Q: The target is holo-[acyl-carrier-protein] synthase from Blochmanniella pennsylvanica: MIHGIGIDIVDIRKIKKIITHSGDKLATRILSKSEWKIYKNKKHPVHFLAKRFAAKEAVSKAFGTGINQGVTFNQIEIFNDKLGKPMLHLFSCTALLANKLSLKKMHITLSDTNSYACAFVILER

The starting binder is a nanobody: QLQLVESGGGLVQAGGSMRLSCAASRNIDNDYVGWHRQAPGKQRELVAKIRGEDIEYADSVKGRFTISRDNTKNTVYLQMNSLKVEDTAVYYCAASRPSEFLTYWGQGTQVTVSS

Predicted starting complex, target first:
């Protein structure tokens, strides 16, 4: 049974402007520890951050309304398996929310162009 | 379903060492796998967890405990050195599978540190 779906589209140029203006402040706020290590070593960190931001926004939309106290984007971790398939882990308050909602599985896909990053998420109950 | 079986617990003198093993019934390459412990009358607490190169330890065990994995055996280890009486607890293996919300737990293994 589908609990919710979420989609988000991010303008990569806006992410580039944020990094230019504020350095890595956005990244430190939204990335997990594992994602931060990848971000710091990426050849294309702006695209990486844009995809992660889109993914975490899509996850939030799929949960539904309102971020609960203590739920933050750094509690959502996206990584790729050996075949390049995007996968998710949830931590802390975000994992507790998923358990409270009796969620079983998440599905995610990502796509990007030179200008935009897009993410689509389905949450199964 | 993922099943986790702990082994290696027992009685050890303070200052001693012990190695716990957690064997998984399925591939755990992309899972967070870790150890939690519960002393009598206390809440279960995280001791250490690992996924790939990402390792985290509780402050109380840093420098004394080492988590590692052997992916060819689907097994995660906890090497416990310089053991203290306060390390006495039931130690549980836990795994969080990617894109699943359920945490899988082992049955636990008793570690008793005598002074």

Where do they meet?

A: The site spans target strand residues, including E77, F79, M87 to H89 and K104 to M106, and neighbouring helices and loops. The binder's CDR1 and CDR2 gather around target E77 and F79, while CDR3 pairs backbone to backbone with the strands. Numbering is sequential along each chain, not an antibody scheme. Every structure and change in binding here is predicted rather than measured.

Q: With that binder as the parent sequence, what do R51K and E100I do together?

A: Binder R51 forms a salt bridge with target E77, hydrogen-bonds to S34 and rests on F79; binder E100 grazes target K104 and K105. The variant ranks about level, so the parent stays. Lysine keeps the bridge and lies against target F79 and H89, which suggests another positive side chain can serve.

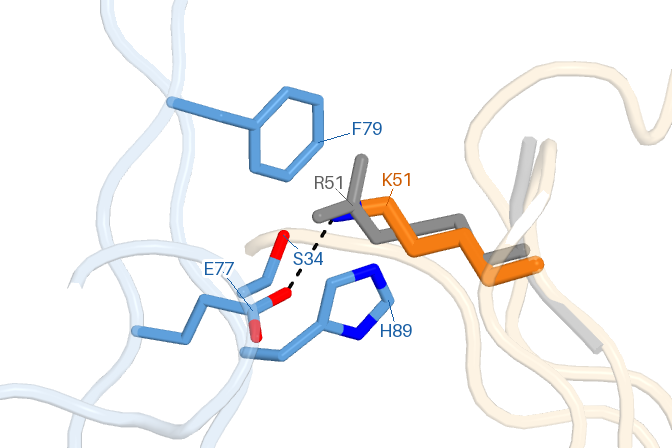
R51K beside target S34, E77, F79 and H89, with the old side chain gray, the new one orange and target residues blue. Here and below, any dashes link polar atoms that lie close in one sampled model; the text counts only contacts that most of the models share.

Q: What about E53D?

A: Binder E53 only brushes target K37. The ranking hardly moves, and the mutation is dropped. Aspartate makes no steady contact, but there is probably little to lose.

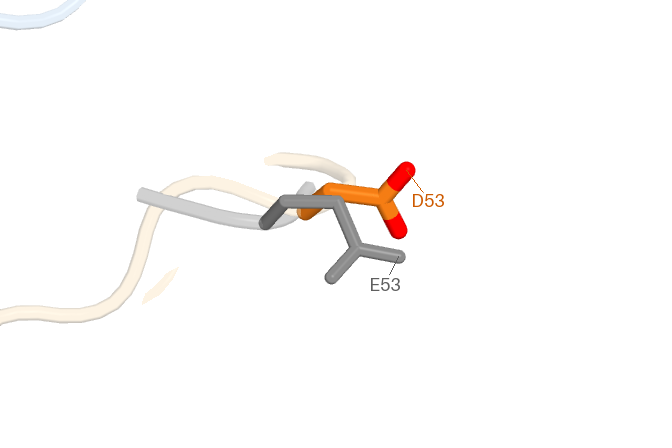
E53D, with no target residue near enough to draw.

Q: And S99R, in CDR3?

A: Binder S99 shares backbone hydrogen bonds with target L88 and M106, touches M106, and bonds its hydroxyl to L88's backbone. The modelled interface deteriorates. The variant cannot be placed reliably, so any reason is inference, but arginine may be too bulky for such closely paired backbones.

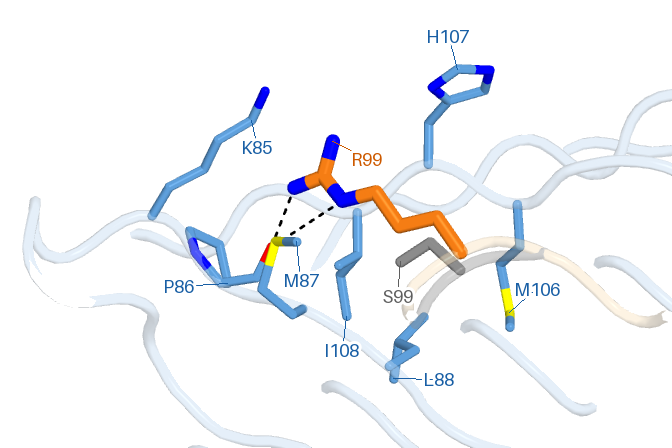
S99R near target M87, L88 and M106.

Q: How does R51A fare?

A: This removes the arginine that reaches target S34, E77 and F79, and it ranks lower. No dependable pose emerges; presumably alanine supplies neither the charge nor the reach.

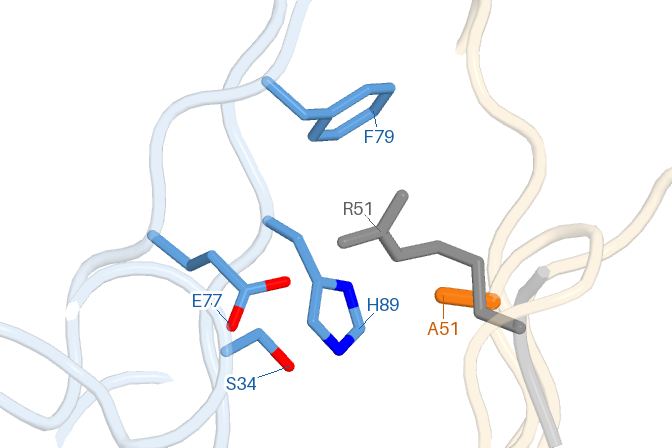
R51A with target S34, E77, F79 and H89.

Q: What happens with F101W?

A: Binder F101 nestles among target L90, A98 and L103 through M106, with a backbone hydrogen bond to K104. Tryptophan scores below the parent. Its contacts are uncertain, though the larger ring may not fit.

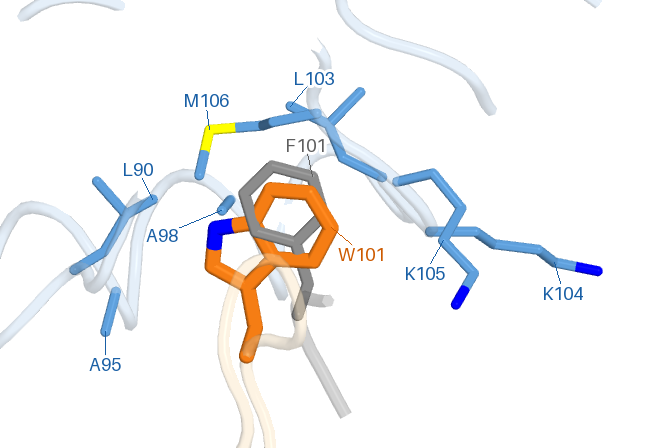
F101W among target L90, A98, L103 and M106.

Q: And Y32N with R51E?

A: Binder Y32 hydrogen-bonds to target E77 and lies against it, H89 and F91, while binder R51 pairs with the same glutamate. The variant ranks lower, with no trustworthy placement. Charge repulsion and lost aromatic packing are both plausible causes.

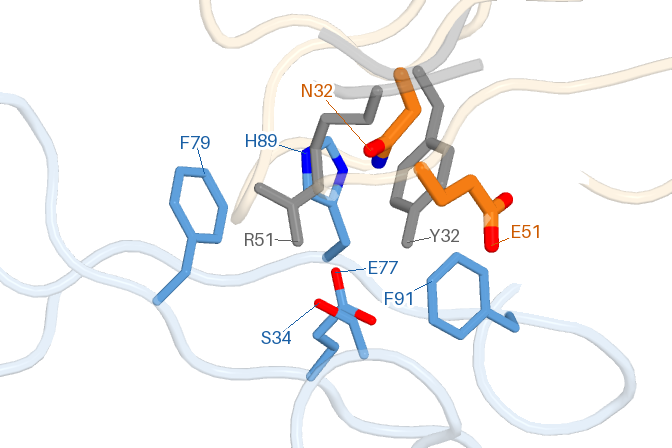
R51E and Y32N laid onto the parent's pose, near target S34, E77, H89 and F91.

Q: What about K49D with D54N?

A: Binder K49 skims target F91, and binder D54 sits near the like-charged target E77. Here the modelled interface deteriorates, and the pose is unresolved. The parent's contacts don't explain this.

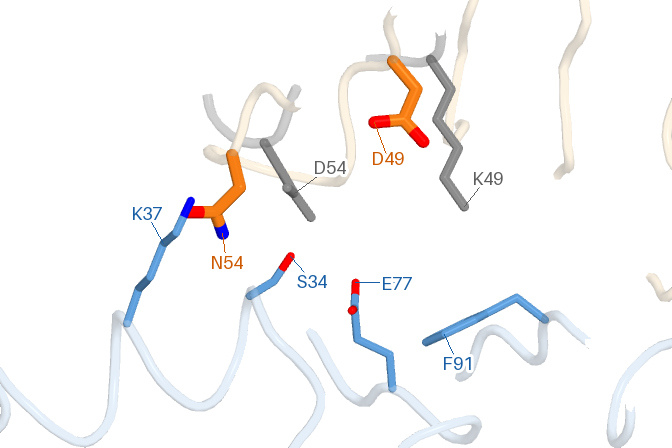
D54N and K49D with target S34, K37, E77 and F91.

Q: What does S96T do?

A: Binder S96 has only a glancing contact with target H89. The variant scores about even and is not kept. Threonine's contact is just as marginal, so its extra methyl seems to add little.

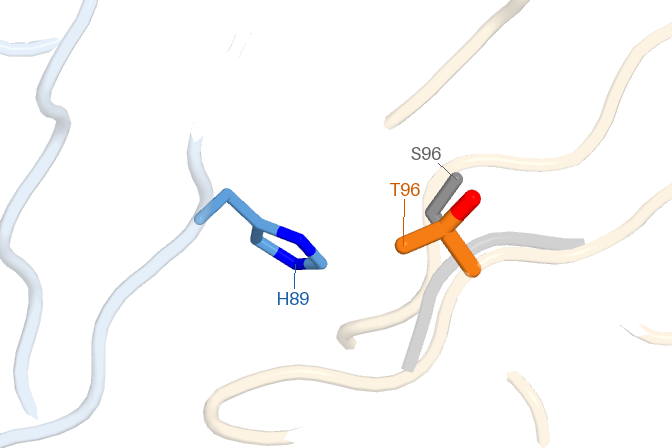
S96T beside target H89.

Q: And D31S with S99T?

A: Binder D31 grazes target H89, while binder S99 bonds to target L88 and M106. This pair scores below the parent and has no reliable pose. Threonine's branch may disturb the backbone pairing, although D31S could also be responsible.

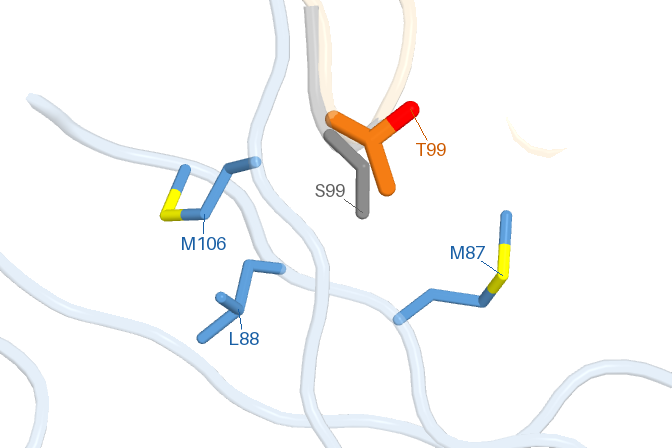
S99T with target M87, L88 and M106.

Q: How about K49M?

A: Binder K49 scarcely reaches target F91. The ranking is essentially unchanged, and the parent stays. Methionine settles against F91 and the binder shifts, gaining contacts with target S92 and L96 while CDR1 loses some with target K82, F79 and H89. These may cancel out.

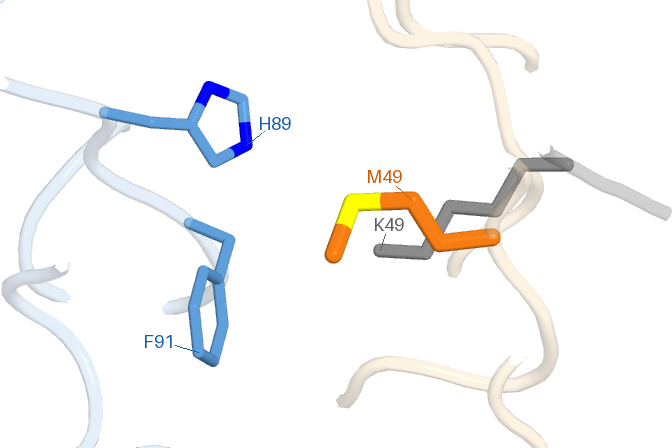
K49M near target H89 and F91.

Q: What comes of N30H with Y32K?

A: Binder N30 rests on target F79, and its backbone hydrogen-bonds to H89; binder Y32 covers target E77, H89 and F91. The variant ranks lower, its placement unclear. Lysine may be a poor substitute for the ring despite the nearby acid, but neither mutation is isolated.

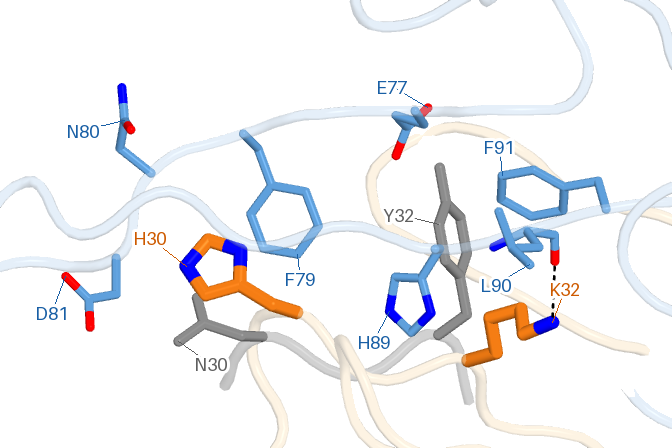
Y32K and N30H with target E77, F79, H89 and F91.

Q: And N30V alone?

A: It replaces the same asparagine by target F79 and H89, and the modelled interface deteriorates. No contacts can be assigned with confidence. Valine branches close to the backbone, which might distort this loop.

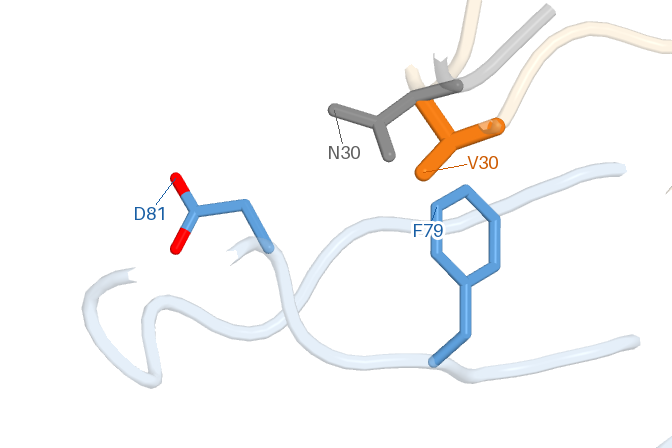
N30V beside target F79 and D81.

Q: What about P98S with S99H?

A: Binder P98 sits against target F79, M87 and H89, next to the serine that bonds to target L88 and M106. The variant scores below the parent, without a settled pose. Losing proline's rigidity and packing could matter, as could histidine's bulk.

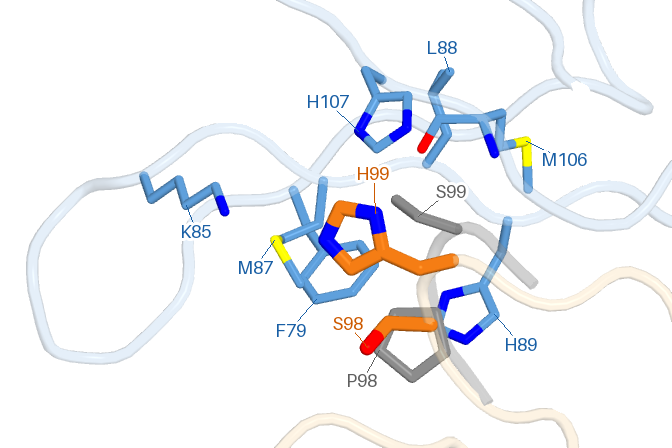
S99H and P98S near target F79, M87, L88, H89 and M106.

Q: How does R51I compare?

A: Again, the arginine contacts target S34, E77 and F79. Isoleucine ranks lower and leaves the geometry uncertain. Since lysine is tolerated while alanine and isoleucine are not, a long, positive side chain is probably what counts.

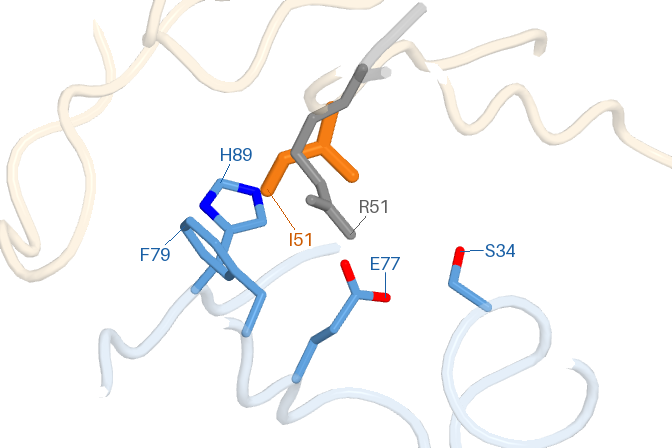
R51I with target S34, E77, F79 and H89.

Q: And F101V?

A: The phenylalanine occupies the patch formed by target L90, A98 and L103 through M106. The modelled interface improves greatly, and this variant becomes the parent sequence. Valine keeps the backbone bond to target K104 and touches A98, N99, L103, K104 and M106, giving up L90 and K105.

Elsewhere, binder E56 gains a salt bridge with target K33, binder D29 loses its bridge with target K82, and binder S99 no longer packs against target M106. Given tryptophan's result, a compact hydrophobic side chain may let the whole binder seat more comfortably.

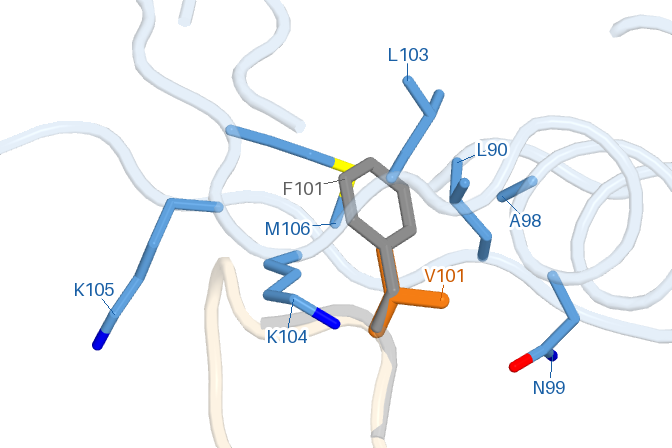
F101V among target L90, A98, N99, L103, K104 and M106.

Q: On that parent, what do N30Y and D54F do?

A: Binder N30 still meets target F79 and H89. Binder D54 now touches and hydrogen-bonds to target S34 and forms a salt bridge with K37. The variant ranks far higher, so both mutations join F101V in the parent sequence.

Tyrosine spreads over target F79, D81 and M87, hydrogen-bonds to K82's backbone and preserves the backbone bond to H89. Phenylalanine lies along target K33, S34 and K37, and binder E56 adds packing against K33. The rings probably bury more surface, including the lysines' hydrocarbon stems, but neither can be credited alone.

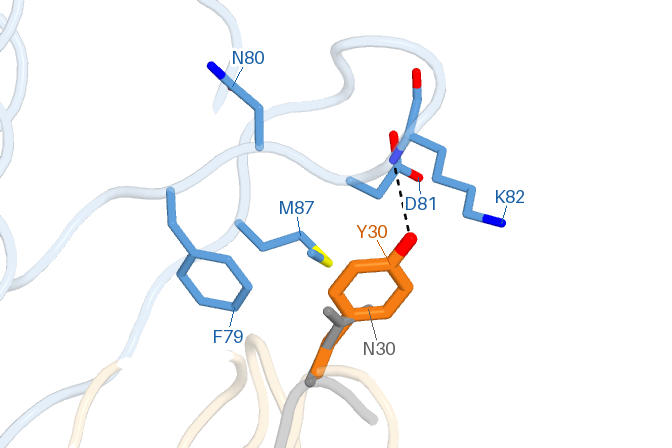
N30Y with target F79, D81, K82 and M87.

Q: What about Y32W?

A: Binder Y32 hydrogen-bonds to target E77 and leans on it, H89 and F91. Tryptophan scores about level and is not carried forward. It reproduces those contacts, with some rearrangement around CDR2, so either ring seems to suit.

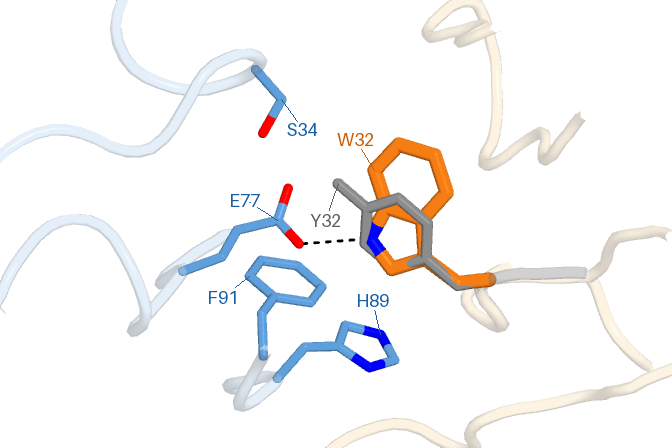
Y32W near target S34, E77, H89 and F91.

Q: And S96N?

A: Binder S96 still just brushes target H89. The variant ranks much like the parent, which stays. Asparagine also only skims H89, and binder P98 loses contact with target F79. As with threonine, the position looks peripheral.

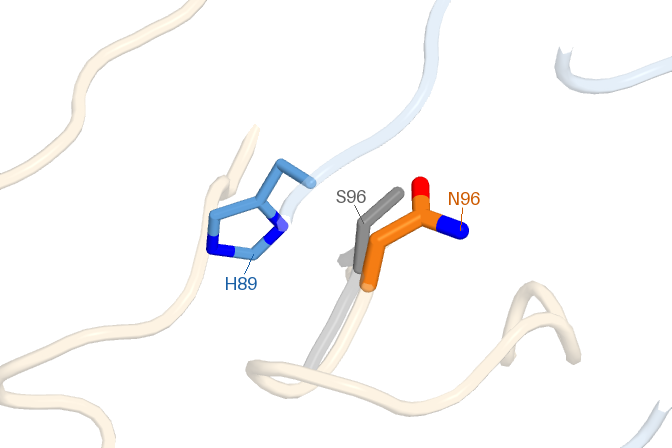
S96N beside target H89.

Q: Which design comes out best overall?

A: The one carrying N30Y, D54F and F101V, which ranks far higher than the start and has a confidently predicted interface: QLQLVESGGGLVQAGGSMRLSCAASRNIDYDYVGWHRQAPGKQRELVAKIRGEFIEYADSVKGRFTISRDNTKNTVYLQMNSLKVEDTAVYYCAASRPSEVLTYWGQGTQVTVSS

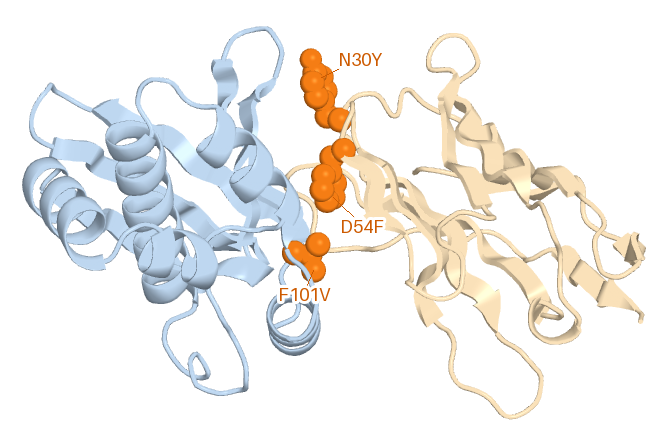
The final complex, with the target pale blue, the binder pale orange and side chains that differ from the start as orange spheres.

Q: So what does this target want from a binder?

A: In CDR3, the predictions favor compact, hydrophobic V101, small S99 where the backbone pairs with target L88 and M106, and P98 against target F79, M87 and H89. Around target E77, they favor a positive residue at binder position 51 and a hydrogen-bonding aromatic at 32. Binder Y30 and F54 are favored as a pair, covering strand and helix respectively, with binder E56 bridging to target K33.

They disfavor tryptophan at binder position 101, valine at 30, larger side chains at 99 and loss of the positive charge at 51.